Engineer: The target is a NifB/NifX family molybdenum-iron cluster-binding protein from Methanofollis, possibly a single domain of it: MSLIVCITADGPDSGAQVQPRFGRAPYFVFADTEKGTFEAVKNPFADAQGGVGPRAVQTVLDHGATALVTGQVGGNAASAIQASGIRACAFKGQGTVSAALAAFLAGELPSLL

The starting binder is a nanobody, numbered sequentially along its chain: QVQLAESGGGLVQPGGSLRLSCSASGGSFPILYMGWYRQAPGKQRELVASIVMNSRGKTNYADSVKGRFTISRDNVEKRVYLEMNNLKPEDTAVYYCNAINEANQYWGQGTQVTVSS

A model of the two together, with the target as the first chain:
């Protein structure tokens, strides 16, 4: 089965910076590791007044991702992630979508949960 | 920017062997991950093999090539190899080198591998 990794980002490209805030990230970048492709989805809920964490988890699931790379998640998002079975990993510090994907594939990222 | 150059493709009979090579040049940042993908006519591009460019050198293989293909790297140069043994007609494809650094993902132009009697 294909491994699709969602990476939260400030822009739509693989060179964009990782956005550590999950629910309000401007973009979700979906890396299909078997096809070697990136597909960006603009987060429609980035500026919503509430419910952003669980809505973001639903977006990740809807695009077929089984792994998530971000900086931190709130409590409601964490509960939704655990219920979904998504493998959530922390990208600490500064770096690009490309660097985050490489670190994930190397097994270097710690679990968020 | 990083430039990738593949070599080693060609025509081979079933059961034969080929060795692909990919060299990386240019760019300001270290290569973090390299891999080989392939695309047969009318099919989507698929991962064949990959290697992490750290001290551990973790490799990954598609199920269809596991046990027949081996990815390796040169410790001195930015270069990876794909040793392809026991080749089958279904391995016929254009093989592309892929590299990831902290700035971007890069692709070579591809090298044709044809397995036919």
């Amino acid at each position: 089965m294909s491994l699709i990794v969602c990476i939260t980002a400030d822009g739509p490209d693989s060179g964009a910076q990782v956005q550590p805030r999950f629910g309000r990230a401007p973009y979700f970048v979906f890396a299909d590791t078997e096809k070697g492709t990136f597909e960006a989805v603009k987060n429609p809920f980035a500026d919503a007044q509430g419910g952003v964490g669980p809505r973001a988890v639903q977006t990740v699931l809807d695009h077929g991702a089984t792994a998530l790379v971000t900086g931190q998640v709130g409590g409601n998002a964490a509960s939704a992630i655990q219920a979904s079975g998504i493998r959530a990993c922390a990208f600490k510090g500064q770096g690009t979508v490309s660097a985050a994907l490489a670190a994930f594939l190397a097994g270097e990222l710690p679990s968020l949960l | 920017q990083v430039q990738l150059a593949e070599s080693g493709g060609g025509l081979v009979q079933p059961g034969g062997s080929l060795r692909l090579s990919c060299s990386a040049s240019g760019g300001s940042f270290p290569i973090l991950y390299m891999g080989w993908y392939r695309q047969a006519p009318g099919k989507q591009r698929e991962l064949v093999a990959s290697i992490v460019m750290n001290s551990r050198g973790k490799t990954n293989y598609a199920d269809s090539v596991k046990g027949r293909f081996t990815i390796s790297r040169d410790n001195v140069e930015k270069r990876v190899y794909l040793e392809m043994n026991n080749l089958k007609p279904e391995d016929t494809a254009v093989y592309y080198c892929n590299a990831i650094n902290e700035a971007n993902q890069y692709w070579g132009q591809g090298t044709q591998v044809t397995v036919s009697s």

How does it sit?

Analyst: Every structure and outcome here is computed, and none is measured. The nanobody's framework meets a target loop and strand. Binder Tyr37, Gln44, Arg45 and Leu47 hydrogen-bond to target Thr33 through Lys35, while binder Trp107 rests on target Gly36.

CDR1 and CDR2 cover a target helix, with binder Leu32 against Ala99 and Ala102, Tyr33 against Leu105, and Val52 against Ala106. Binder Asn54 hydrogen-bonds to target Glu108, and CDR3 reaches target Ser14, Gly36, Phe38, Thr96 and Ser98.

Engineer: What does Ile100 to Leu do in the binder's CDR3?

Analyst: It is predicted to be beneficial, and this variant becomes the current lead. Isoleucine packs against target Ser98, while leucine also reaches Phe38. Branching farther from the backbone probably helps it meet that aromatic ring. Binder Lys58 also gains a hydrogen bond to the backbone of target Leu105.

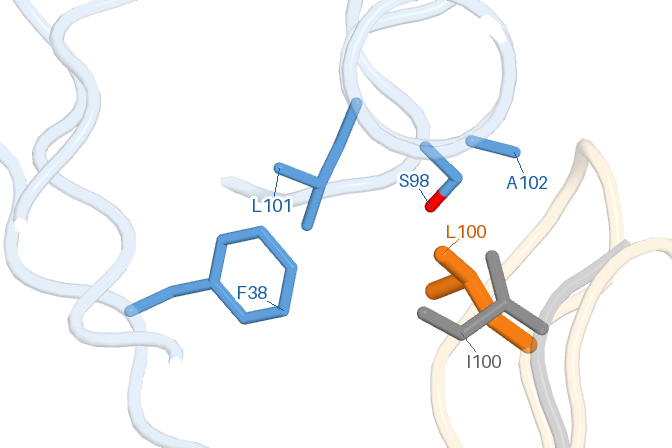
Ile100 to Leu near target Phe38, Ser98, Leu101 and Ala102, with the old side chain gray, the new one orange and target residues blue. Throughout, dashed lines are the polar contacts of just the one model drawn; a bond that most other predictions lack is treated as absent in the text.

Engineer: And Tyr33 to Glu, in CDR1?

Analyst: The predicted effect is strongly negative. Tyrosine covers target Leu105, whereas the glutamate variant has no reliable placement. A charged carboxylate is probably a poor partner for that hydrocarbon side chain.

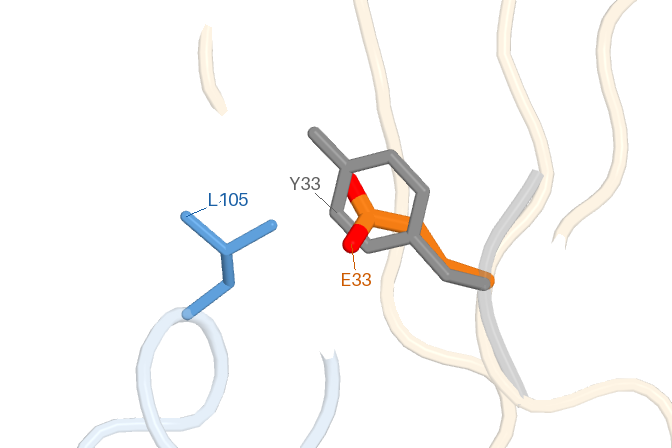
Tyr33 to Glu beside target Leu105, overlaid on the earlier pose.

Engineer: What about Val52 to Tyr, in CDR2?

Analyst: That variant comes out far behind in the prediction. Valine lies against target Leu105 and Ala106, and with tyrosine the binding mode becomes uncertain. The ring may be too large to fit against the helix.

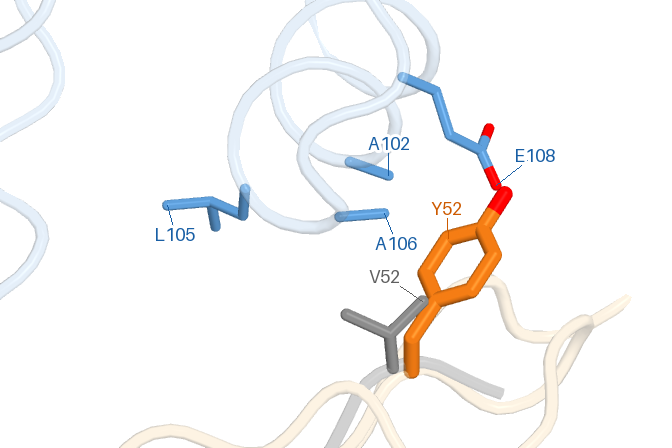
Val52 to Tyr near target Ala102, Leu105, Ala106 and Glu108.

Engineer: How does Leu100 to Val fare?

Analyst: It is expected to be a much weaker binder, with no dependable pose. Leucine spans target Phe38 and Ser98, and the shorter valine probably cannot.

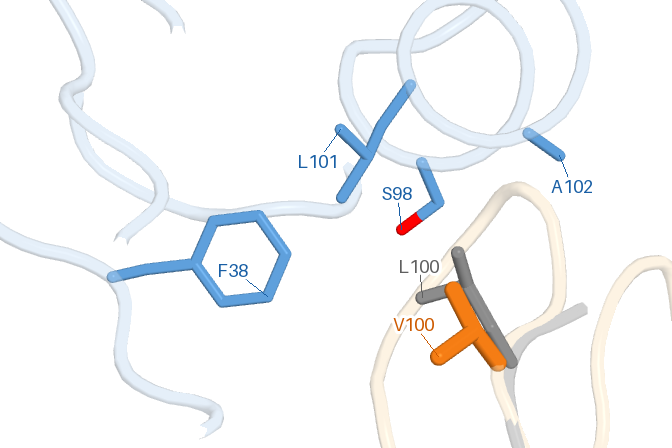
Leu100 to Val near target Phe38, Ser98, Leu101 and Ala102, overlaid on the earlier pose.

Engineer: And Leu100 to Trp?

Analyst: This is predicted to be strongly deleterious, and the complex is again poorly defined. The indole may overfill leucine's space beside target Phe38, so hydrophobicity alone seems insufficient.

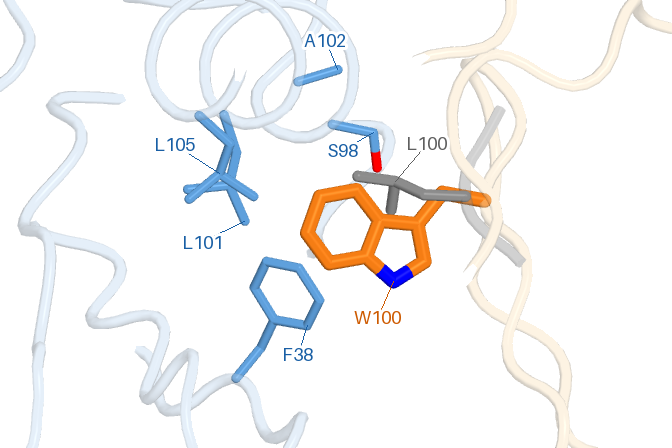
Leu100 to Trp among target Phe38, Ser98, Leu101, Ala102 and Leu105.

Engineer: What happens with Asn101 to Asp together with Asn104 to Gly, both in CDR3?

Analyst: The pair comes out far ahead in the prediction and joins Leu100 in the current lead. Binder position 101 keeps its backbone hydrogen bond to target Ser98. Asn104 only grazes target Ser14 and Ser98 in the previous lead, while Gly104 makes its own backbone hydrogen bond to Ser98, although binder Leu100 stops packing there. Glycine's flexibility may let the loop settle closer, but neither substitution can be credited alone.

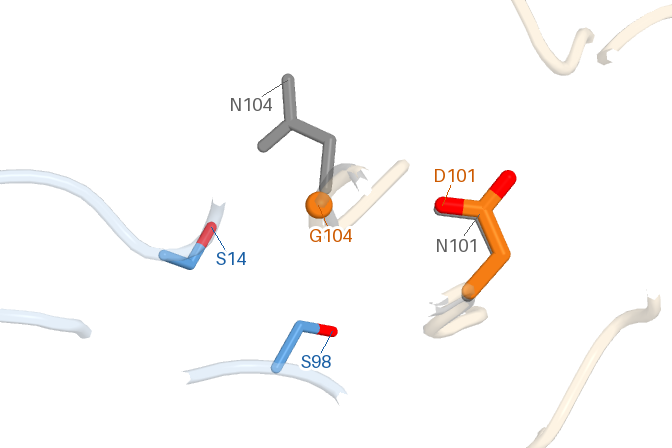
Asn101 to Asp and Asn104 to Gly near target Ser14 and Ser98.

Engineer: How about Val52 to Tyr with Ala103 to Ile?

Analyst: The predicted effect is strongly negative, and no clear binding mode emerges. In the current lead, binder Val52 meets target Ala106, and binder Ala103 brushes target Ser14 and Gly15. Both replacements add bulk, so either could interfere.

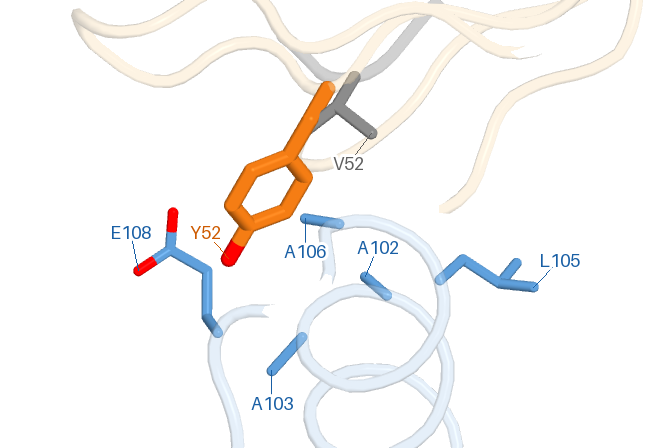
Val52 to Tyr near target Ala102, Ala103, Leu105, Ala106 and Glu108.

Engineer: And Val52 to Tyr alone on the current lead?

Analyst: It is expected to be a far weaker binder, again without a trustworthy pose. Replacing the valine against target Ala106 is thus enough to account for the preceding result, and the altered CDR3 does not compensate.

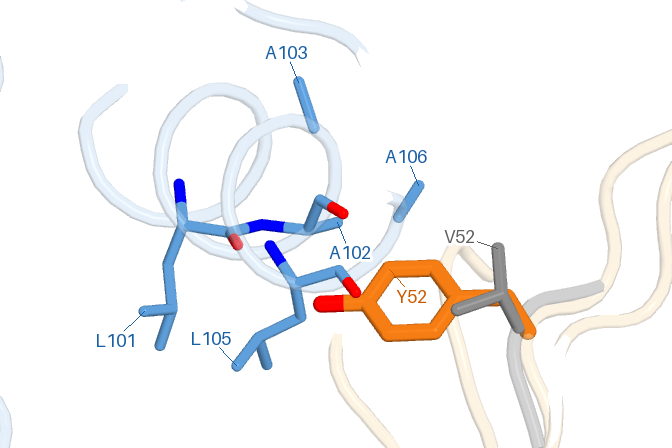
Val52 to Tyr near target Leu101, Ala102, Leu105 and Ala106, overlaid on the earlier pose.

Engineer: What about Glu102 to Ser with Ala103 to Ile, in CDR3?

Analyst: That comes out behind in the prediction. The nanobody docks differently, giving up the backbone hydrogen bond from its Glu102 to target Thr96. Ser102 now packs against target Gly51, and Ile103 makes a backbone hydrogen bond to target Asn76. These contacts belong to another arrangement and apparently do not make up for the original one.

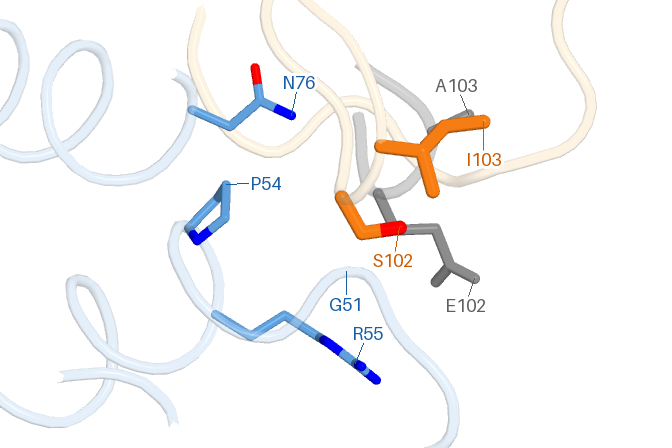
Glu102 to Ser and Ala103 to Ile near target Gly51, Pro54, Arg55 and Asn76, with the old binder overlaid on the new pose.

Engineer: What does Gln105 to Met do in CDR3?

Analyst: It is predicted to be deleterious. Glutamine packs against target Phe38 and hydrogen-bonds to the backbone of target Gly36. Methionine touches both but lacks the amide for that bond. Binder Asp101 also loses its bond to target Ser98, and the added packing of binder Leu100 on target Ser98 and Ala102 seems too little in return.

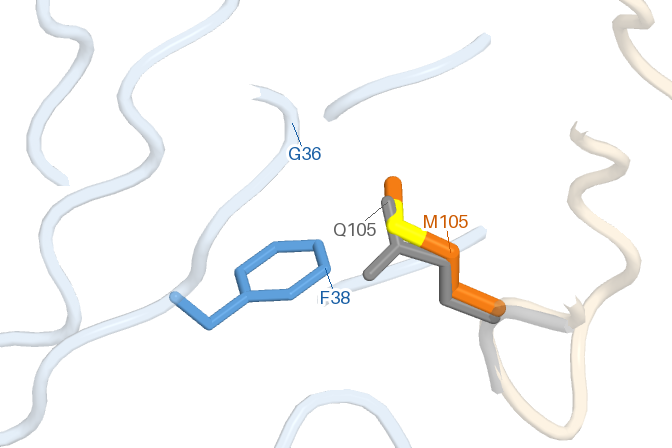
Gln105 to Met beside target Gly36 and Phe38.

Engineer: And Glu102 to Ser by itself?

Analyst: This variant is expected to be a much weaker binder. The nanobody again sits differently, with serine only skimming target Gly51 and Asn76, so Ile103 appears to soften the loss in the paired variant. The lost bond to target Thr96 uses the binder's backbone, which leaves the need for glutamate's side chain unexplained.

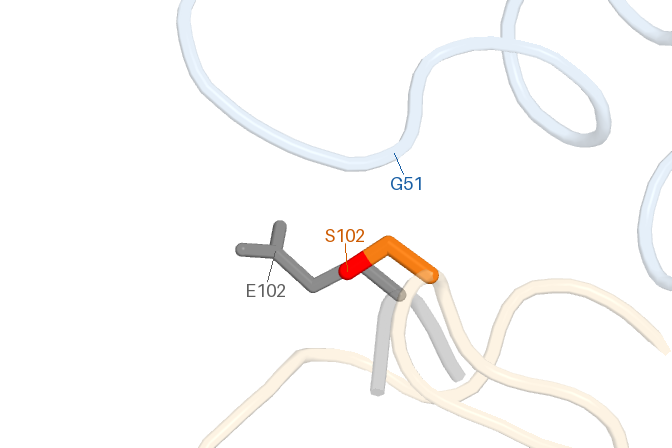
Glu102 to Ser near target Gly51, with the old binder overlaid on the new pose.

Engineer: How does Met34 to Tyr fare, in CDR1?

Analyst: The predicted effect is positive, and Tyr34 is carried into the current lead. Neither side chain contacts the target consistently. Binder Val52 regains its packing on target Leu105, while binder Lys58 loses its hydrogen bond to that residue. Tyrosine may adjust the loops from within the nanobody, but the contacts do not establish the cause.

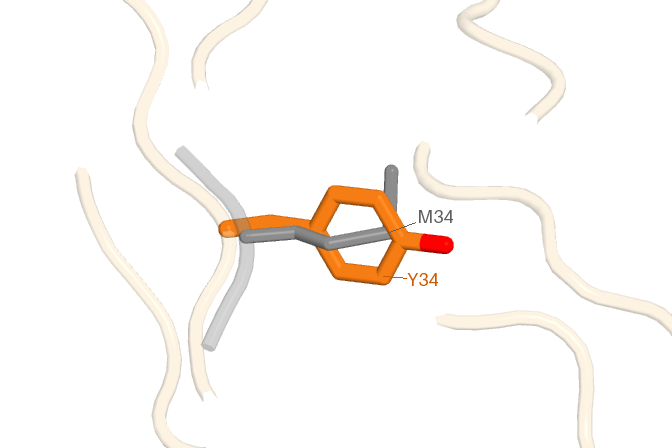
Met34 to Tyr, with no target residue close enough to be drawn.

Engineer: What about Gln105 to Tyr?

Analyst: It comes out far behind in the prediction. The ring lies along target Gly36, Thr37 and Phe38, but glutamine's hydrogen bond to Gly36 disappears. Binder Leu100 gains contact with target Ala102, binder Ala103 bonds through its backbone to target Ser14, and a like-charge approach between binder Glu46 and target Glu34 goes away. Since those changes do not compensate, and methionine loses the same bond, glutamine's amide probably matters more than extra packing.

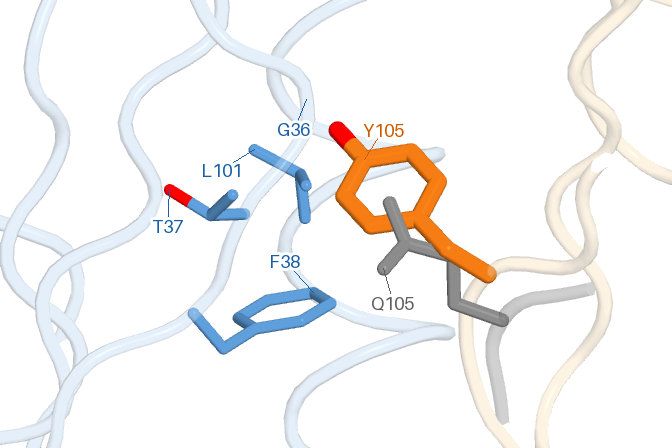
Gln105 to Tyr near target Gly36, Thr37, Phe38 and Leu101.

Engineer: And Asp101 to Thr with Glu102 to Met?

Analyst: The combination is predicted to be strongly deleterious, leaving the nanobody's position uncertain. The original residues make backbone hydrogen bonds to target Ser98 and Thr96, respectively. Replacing both acidic side chains may reshape the loop, though their effects cannot be separated.

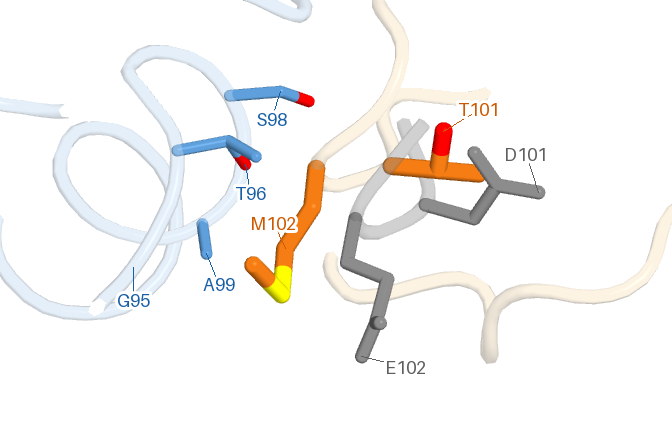
Asp101 to Thr and Glu102 to Met near target Gly95, Thr96, Ser98 and Ala99, overlaid on the earlier pose.

Engineer: What happens with Val52 to Arg plus Leu100 to Met?

Analyst: The variant is expected to be a far weaker binder, and it finds no convincing fit. In the current lead, valine meets target Leu105 and Ala106, and leucine meets target Phe38 and Leu101. Arginine brings bulk and charge to a nonpolar patch, while methionine changes the packing shape. Either could be responsible.

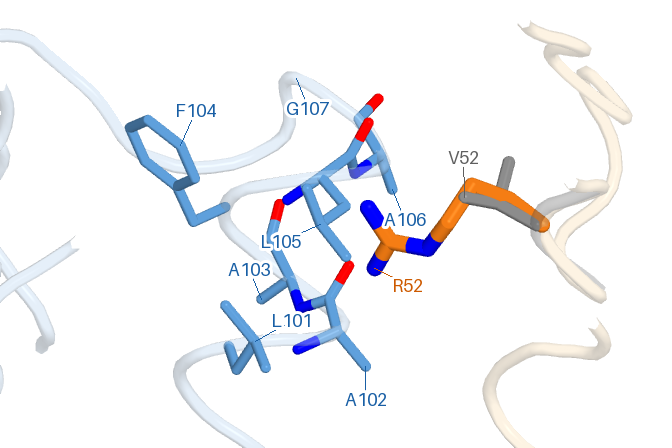
Val52 to Arg beside target Leu101 through Gly107, overlaid on the earlier pose.

Engineer: How about Tyr33 to Leu?

Analyst: The predicted effect is strongly negative. Leucine hardly reaches target Leu105, the pose shifts, and binder Val52 loses that contact too. Taken with the glutamate variant, this suggests that tyrosine's broad ring matters beyond simply being uncharged.

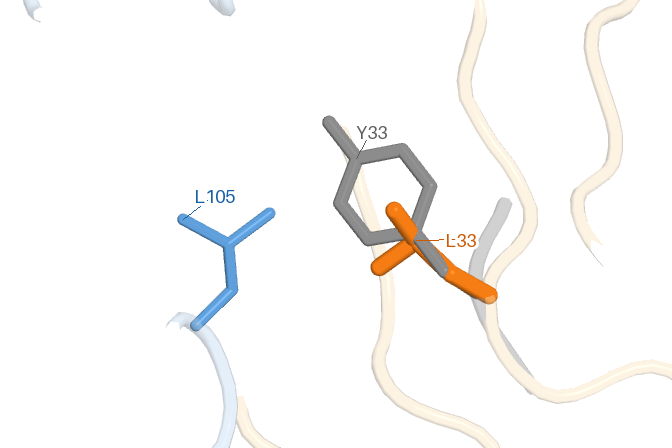
Tyr33 to Leu beside target Leu105.

Engineer: And Leu100 to His?

Analyst: It comes out far behind in the prediction, with no well-supported pose. A flat, polar imidazole probably suits the hydrophobic space by target Phe38 and Leu101 less well than leucine does.

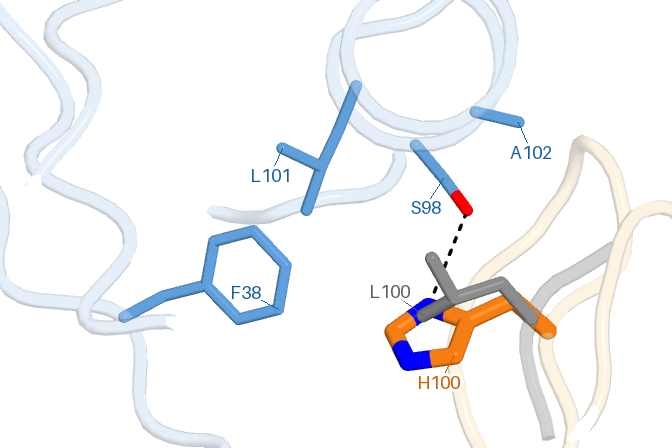
Leu100 to His near target Phe38, Ser98, Leu101 and Ala102.

Engineer: Which design is best overall?

Analyst: It is the one carrying Met34 to Tyr, Ile100 to Leu, Asn101 to Asp and Asn104 to Gly. It is expected to be a much stronger binder than the starting design, and its interface is confidently modelled.

Its sequence is: QVQLAESGGGLVQPGGSLRLSCSASGGSFPILYYGWYRQAPGKQRELVASIVMNSRGKTNYADSVKGRFTISRDNVEKRVYLEMNNLKPEDTAVYYCNALDEAGQYWGQGTQVTVSS

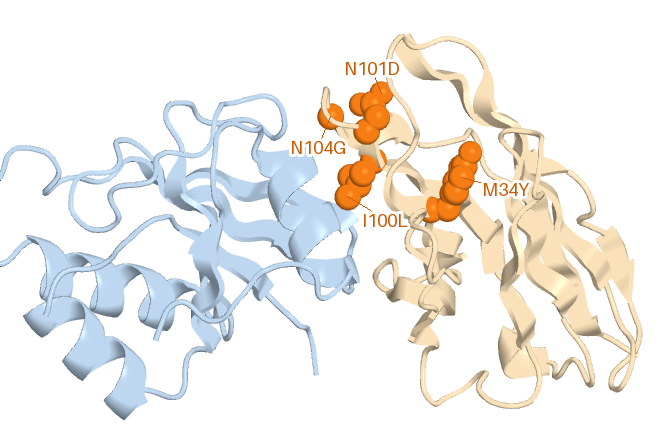
The whole final complex, with the target pale blue, the binder pale orange and side chains that differ from the start as orange spheres.

Engineer: What does this target want from a binder?

Analyst: The predictions favor closely fitted hydrophobic packing along the target helix, bordered by hydrogen bonds. That means the binder's aromatic Tyr33 over target Leu105, its compact Val52 against Leu105 and Ala106, and its Leu100 against Phe38 and Leu101.

In CDR3, they favor the Asp101 and Gly104 combination, whose backbones bond to target Ser98, along with Glu102 by target Thr96 and the Gln105 amide at target Gly36. Binder Tyr34 appears to help indirectly. The framework contacts with target Thr33 through Gly36 persist, as do binder Leu32 on the helix and Asn54 at target Glu108, though no variant probes them.

The predictions argue against bulk at binder position 52, giving up the ring at 33, a smaller, bulkier or polar side chain at 100, replacing the glutamate at 102, and trading the hydrogen bond at 105 for more packing.